# Redesigning a minibinder for the pyruvate dehydrogenase E1 beta subunit

The target comes from the beta subunit of a bacterial pyruvate dehydrogenase E1 component and may represent a single domain. Its binding site combines strands, where glutamates lie among hydrophobic residues, with neighbouring loops.

Target sequence: MVKNVIMPKVSDVMENGTVASWLKKEGDKVEKGEPLLEIEVEKAIMEIESEYDGYLRKILVKEGETVPVGTILAYITDTLDENIPE

The starting binder is a helical protein of 67 residues: ESKAEAYGRRGERAREVARRGDPGDRMLRRYLAEMVERLIERVEREADESERERYVRELRAILREIQ

Computed backbone of the complex, before any changes:
């Protein structure tokens, strides 16, 4: 099953967030609660934990990119051989 | 670096984010507080006995500051 990693709303005033860095690579196994990426919000860098167990399959929003809250940042799947959206 | 040290460092990062943020931003403070609470639980479960009390104490101090 494909699970979406989204840009979370972590601040009352937040409308957009910037991906500062990815802490995992495509193909990596990830665990729920594990740091997955860092985002920049209000000039502070904060860690975002994975909400899912699985495999990080595709990163859609690269480091340095600013996107609205709710934008899909990446796909996580239960297995490496599942189809993922383009 | 031990697991307890890593969890402590993540707590210190959370404190820094809270200090740089607007003190009136309740969503941000709640998000950070909940993160630190999870770090405390992980230290309690996963840290070596020799480190557990120290890092729980440090993370609880951070939690009080954020809340």
């Amino acid at each position: 099953m494909v699970k979406n990693v989204i840009m979370p709303k972590v601040s009352d005033v937040m409308e957009n967030g910037t991906v500062a860095s990815w802490l995992k690579k495509e193909g990596d196994k990830v665990e729920k609660g594990e740091p997955l990426l860092e985002i920049e919000v209000e000039k502070a860098i904060m860690e975002i934990e994975s909400e899912y167990d699985g495999y990080l399959r595709k990163i859609l929003v690269k480091e340095g990119e600013t996107v609205p809250v709710g934008t899909i940042l990446a796909y996580i799947t239960d297995t490496l051989d599942e189809n993922i959206p383009e | 670096e031990s697991k307890a040290e890593a969890y402590g460092r993540r707590g210190e990062r959370a404190r820094e984010v809270a200090r740089r943020g607007d003190p009136g931003d309740r969503m941000l403070r709640r998000y950070l507080a909940e993160m630190v609470e999870r770090l405390i639980e992980r230290v309690e479960r996963e840290a070596d006995e020799s480190e557990r009390e120290r890092y729980v104490r440090e993370l609880r101090a951070i939690l009080r500051e954020i809340q």

Binder helix 1 sets Arg10 against target Glu47 and Glu49, and Val17 against target Ala44 and Met46. The following loop and the start of helix 2 meet the target's Lys9 to Asp12 loop. Each trial modifies the current lead, the best design so far. All structures and binding effects here are computed and would need testing by experiment.

## Trial 1: G21A

G21A improves predicted binding and is kept. Gly21, in the binder loop after helix 1, has no stable contact, while alanine just grazes target Glu42. The methyl group may also help by limiting the loop's flexibility.

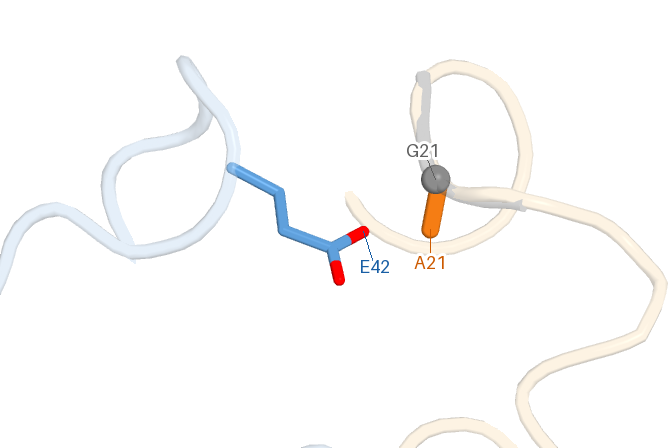
G21A beside target Glu42, with the old residue gray, the new one orange and the target blue. Dashes in these pictures mark polar contacts in a single prediction; the text follows the consensus of the predictions, so the two can differ.

## Trial 2: R13K

R13K scores above the current lead and takes its place. On binder helix 1, arginine pairs with target Glu38, and lysine reaches Glu47 as well, although binder Arg20 loses a hydrogen bond to the backbone of target Lys43. Either side chain complements this acidic patch, so the added salt bridge is only a tentative explanation.

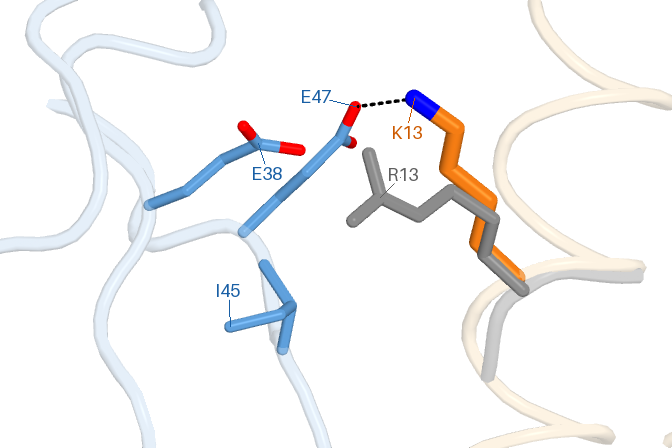
R13K with target Glu38, Ile45 and Glu47.

## Trial 3: L28F

With L28F, predicted binding is sharply reduced, so leucine stays. Phenylalanine preserves this helix 2 position's backbone hydrogen bond to target Val10 and its packing against Val10 and Met46. However, binder Val17 and Arg20 lose target Ala44, and binder Asp22 loses its backbone bond to target Glu42. The bulkier ring may push its neighbours off the surface.

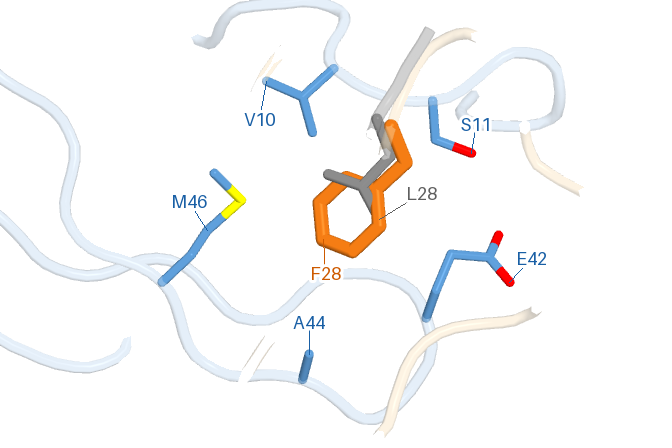
L28F among target Val10, Ser11, Glu42, Ala44 and Met46.

## Trial 4: K13R and Y31F

Combining K13R with Y31F has a negative predicted effect, and neither is kept. Arginine retains the salt bridges to target Glu38 and Glu47, and phenylalanine on helix 2 covers target Val10, Met46 and Ile48 as tyrosine does. Binder Arg20 loses touch with target Ala44, but the contacts single out neither replacement.

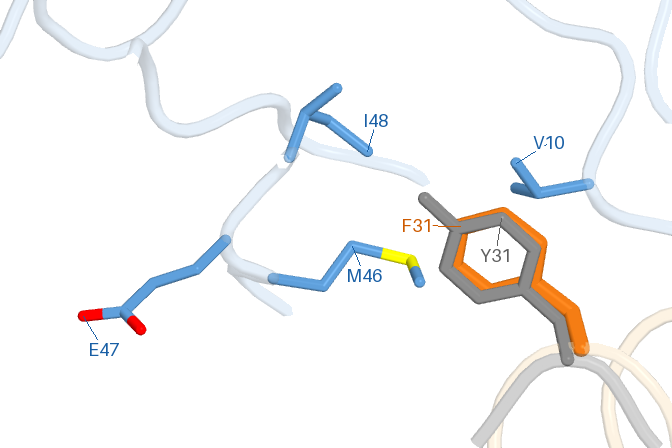
Y31F with target Val10, Met46, Glu47 and Ile48.

## Trial 5: Y31F, M35A and E53R

Y31F, M35A and E53R leave predicted binding essentially unchanged, and the current lead stands. Binder Phe31 keeps the tyrosine's hydrophobic partners, Ala35 on helix 2 gives up methionine's faint contact with target Glu47 and Glu49, and position 53 on helix 3 stays unengaged. Contacts with target Ala44 and Glu42 disappear as in trial 3, so those losses alone probably do not explain the L28F result.

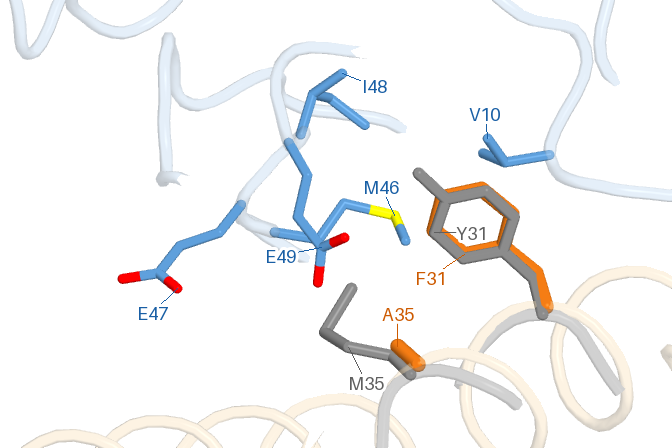
Y31F and M35A with target Val10 and Met46 through Glu49.

## Trial 6: R10M, D22E and D25G

The design carrying R10M, D22E and D25G scores far below the current lead and is dropped. It cannot be placed reliably on the target. In the lead, binder Arg10 bridges to target Glu47 and Glu49, rests against Pro35 and bonds to the Gly33 backbone. In the binder loop, Asp22 bonds to target Glu42, and Asp25 to target Ser11 and Asp12. Losing the arginine's charge or disturbing the loop could each be responsible.

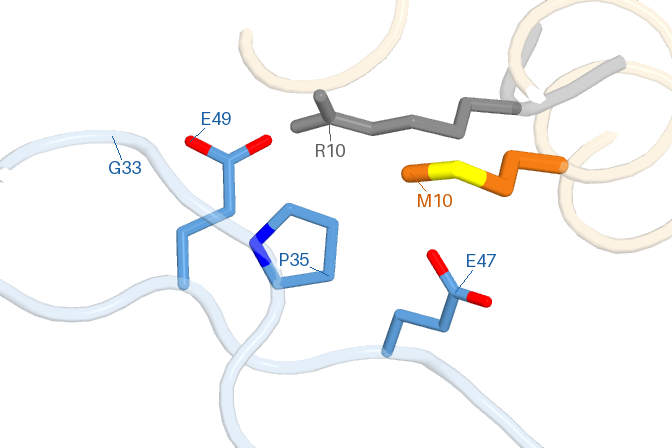
R10M with target Gly33, Pro35, Glu47 and Glu49.

## Trial 7: R10Y and M27S

R10Y with M27S has a strongly negative predicted effect, and both are discarded. No dependable binding arrangement emerges. Tyrosine cannot supply arginine's salt bridges, and serine is probably too small to replace binder Met27, which stretches from helix 2 along target Lys9 to Asp12. Their effects cannot be separated here.

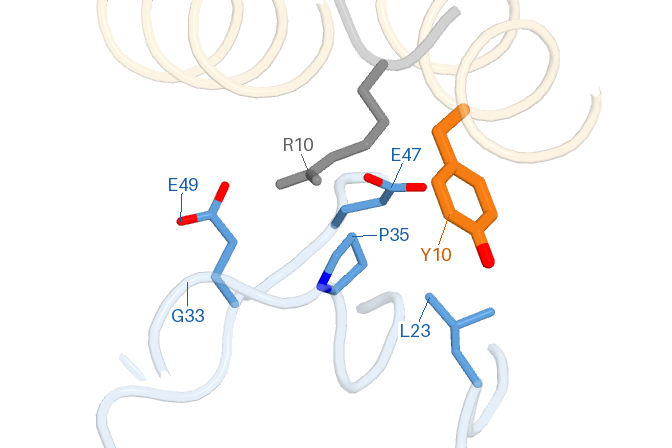
R10Y with target Leu23, Gly33, Pro35, Glu47 and Glu49.

## Trial 8: K13R and M27R

With K13R and M27R the design is predicted to bind worse, so the current lead remains. Binder Arg13 still pairs with target Glu38 and Glu47, and Arg27 follows the same target loop as methionine, keeping the backbone bond to Asp12. The contacts do not explain the decline.

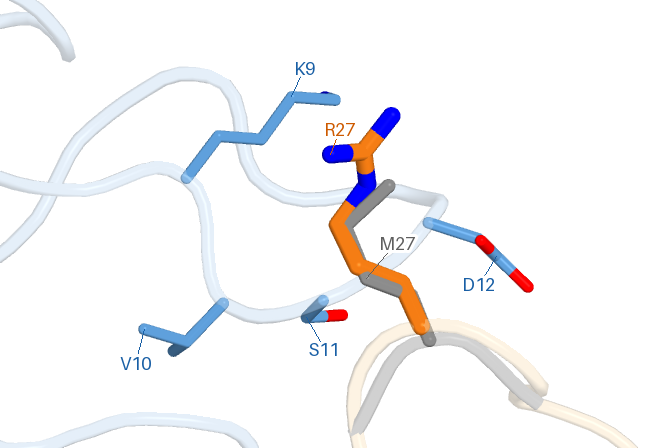
M27R along target Lys9, Val10, Ser11 and Asp12.

## Trial 9: A6E, E46D and E58R

Predicted binding is improved by A6E, E46D and E58R, which all carry forward. They lie on binder helices 1, 2 and 3 respectively, and none makes a lasting target contact before or after. An indirect effect through surface charge or helix stability is possible, but no single replacement can be credited.

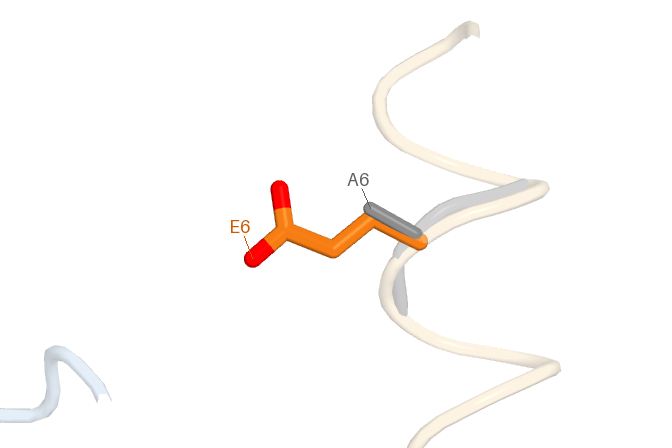
A6E, with no target residue near enough to draw.

## Trial 10: E41A and R60E

E41A and R60E score about level with the current lead and are not adopted. These binder positions, on helices 2 and 3, engage the target in neither form, which may be why their charge changes are tolerated.

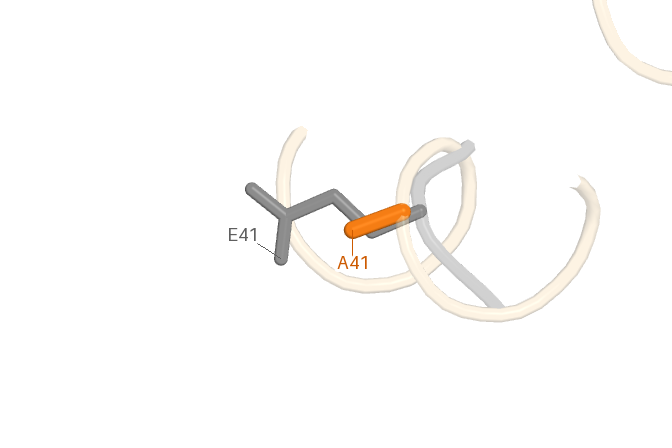
E41A, with no target residue within drawing range.

## Trial 11: E49P

The predicted effect of E49P is roughly neutral, and glutamate stays. This is the binder's own Glu49, at the start of helix 3, where neither side chain holds a target contact. Proline is generally easier to accommodate in a helix's first turn than in its middle.

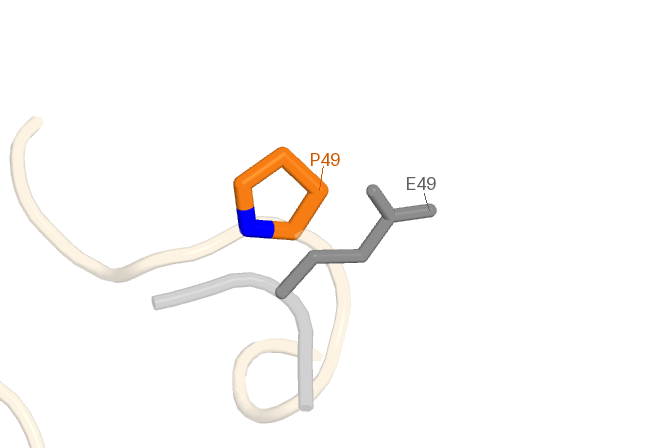
Binder replacement E49P, with no target residue close by.

## Trial 12: G8A

G8A makes no appreciable difference to predicted binding and is set aside. Alanine usually stabilizes a helix relative to glycine, but this site on binder helix 1 has no persistent target contact with either residue.

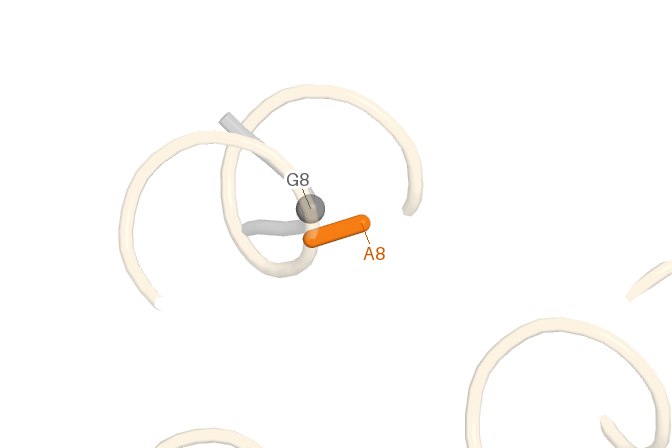
G8A, with no target residue close enough to show.

## Trial 13: V17F

V17F is predicted to bind much worse, and valine is retained. From helix 1, the ring keeps valine's contacts with target Ala44 and Met46 and adds Val41 and Ile45. Meanwhile, binder Lys13 and Leu28 lose their packing against target Glu47 and Met46 respectively, and binder Met27 loses its backbone bond to target Asp12. The added bulk seems to spoil the surrounding fit.

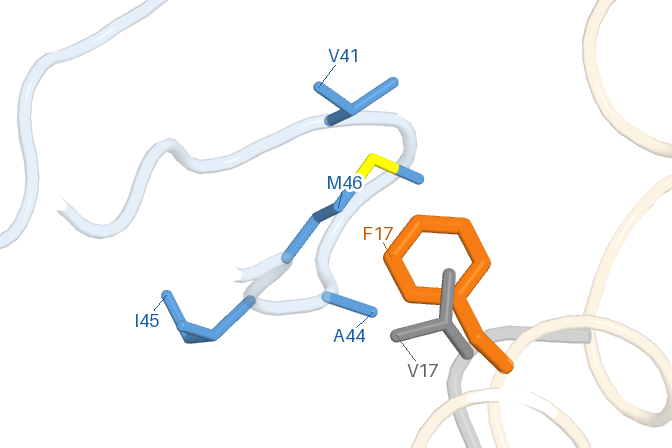
V17F against target Val41, Ala44, Ile45 and Met46.

## Trial 14: R20L and M35T

R20L and M35T together have a positive predicted effect and join the current lead. At the end of helix 1, leucine meets target Ala44 as arginine did, perhaps as a more suitable partner for its methyl group. Binder Thr35 brushes target Glu49, where methionine also brushed Glu47. Binder Lys13 trades its salt bridges with target Glu38 and Glu47 for a hydrogen bond to the Ile45 backbone, so those bridges appear dispensable. Either replacement could account for the gain.

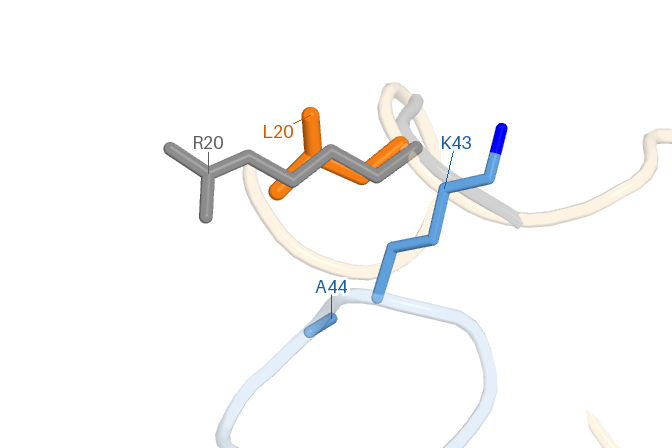
R20L beside target Lys43 and Ala44.

## Trial 15: K13S, R26P and L28S

K13S, R26P and L28S greatly reduce predicted binding and are rejected. The modelled complex is too uncertain to read. Serine would probably miss both the target Ile45 backbone reached by binder Lys13 and much of the target Val10, Glu42 and Met46 surface covered by binder Leu28. Proline removes the amide hydrogen of binder Arg26, whose backbone bonds to target Asp12 at the start of helix 2. Any of these could contribute.

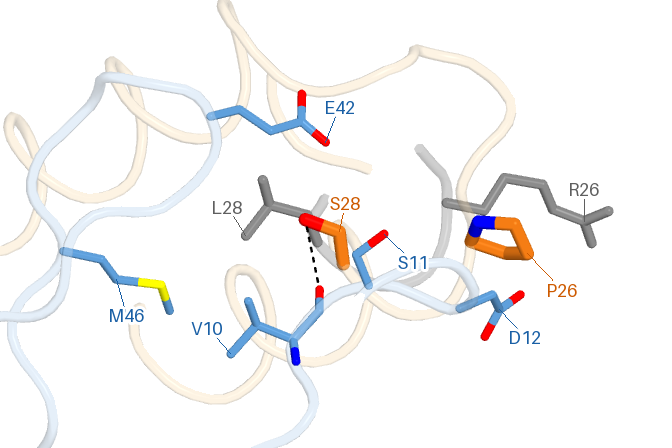
L28S and R26P with target Val10, Ser11, Asp12, Glu42 and Met46.

## Trial 16: V17W

V17W scores far below the current lead and is not kept. Valine fits against target Ala44 and Met46, whereas the tryptophan variant finds no convincing placement. Together with V17F, this suggests too little room for a large aromatic side chain.

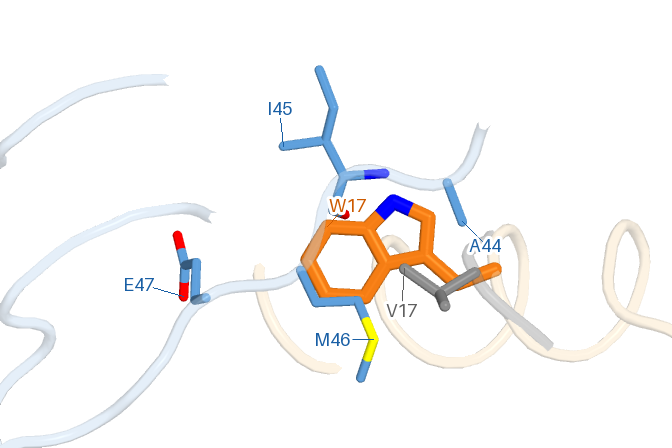
V17W with target Ala44, Ile45, Met46 and Glu47.

## Trial 17: M27A, L39Q and D48E

Predicted binding is reduced with M27A, L39Q and D48E, so none carries forward. Binder Ala27 still meets target Ser11 and Asp12 but no longer reaches Lys9 or Val10. On helix 2, Gln39 gains a hydrogen bond to target Glu49, while binder loop position 48 remains uninvolved. Binder Asp25 also loses packing against target Asp12, and binder Arg42 its bond to target Gly33. Shortening Met27 is a plausible cause, though it is not isolated.

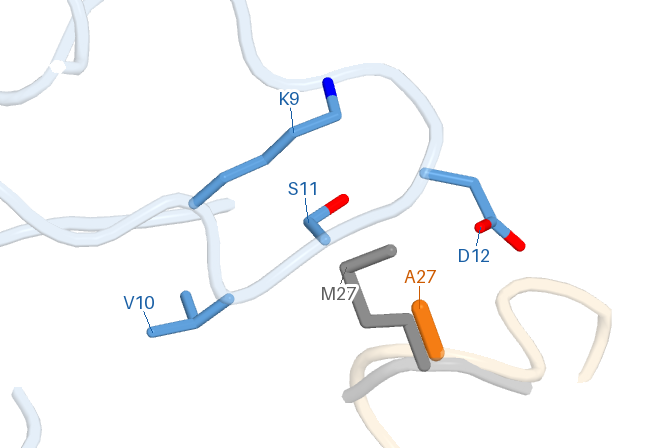
M27A beside target Lys9, Val10, Ser11 and Asp12.

## Trial 18: D25H

D25H has a large negative predicted effect, and aspartate stays. Binder Asp25 lies near the like charges of target Asp12 and Glu42, yet hydrogen bonds to Ser11 and the Asp12 backbone. Histidine gives up that loop and bonds to target Glu42. Binder Lys13 shifts from target Ile45 back to Glu38 and Glu47, and binder Leu20 and Ala21 lose their target contacts. The aspartate's hydrogen bonds apparently outweigh any repulsion.

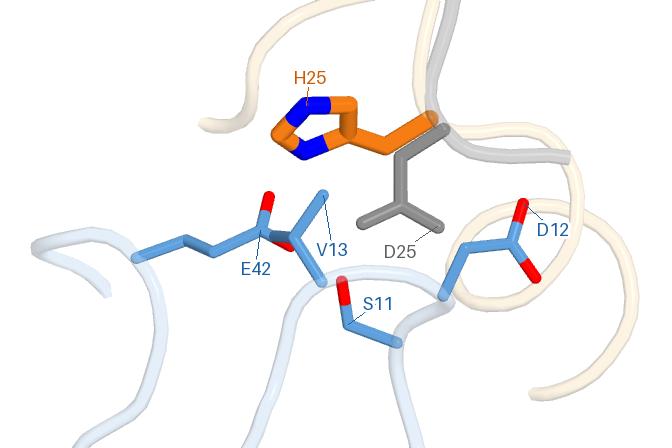
D25H with target Ser11, Asp12, Val13 and Glu42.

## The resulting design: A6E, R13K, R20L, G21A, M35T, E46D and E58R

The best design is the lead from trial 14. It is predicted to bind far better than the starting binder, with a confidently modelled interface.

Final sequence: ESKAEEYGRRGEKAREVARLADPGDRMLRRYLAETVERLIERVERDADESERERYVRRLRAILREIQ

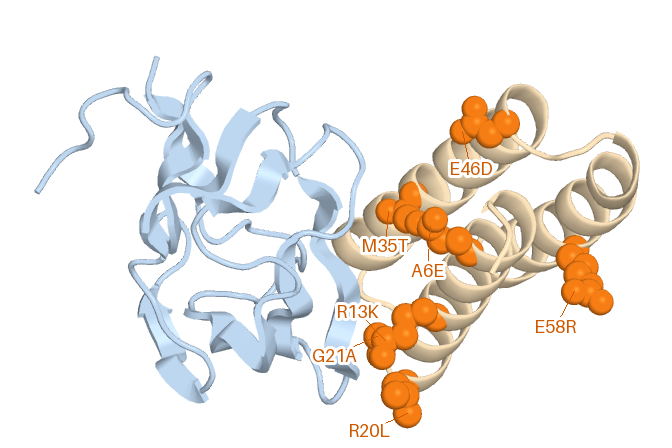
The final complex, with the target pale blue, the binder pale orange and the side chains that differ from the start as orange spheres.

## What this target wants from a binder

The predictions favor a closely fitted hydrophobic centre over target Val10, Ala44 and Met46. The binder supplies compact Val17, aliphatic Leu20 and Leu28, and aromatic Tyr31, with the long Met27 lying along the target loop. Beside these, the predictions favor alanine at binder position 21 and aspartate at 25, the latter bonding to target Ser11 and Asp12 alongside the backbone of binder residues 26 to 28.

Binder Arg10, Arg38 and Arg42 provide positive charge around target Glu49, although none is tested alone. At binder position 13, lysine is preferred to arginine.

The clearest things to avoid are aromatic bulk at binder positions 17 and 28, and histidine at 25. Replacing binder Arg10 or Met27 also looks risky, on evidence from combined replacements only. Positions outside the interface appear more tolerant and can even improve predicted binding.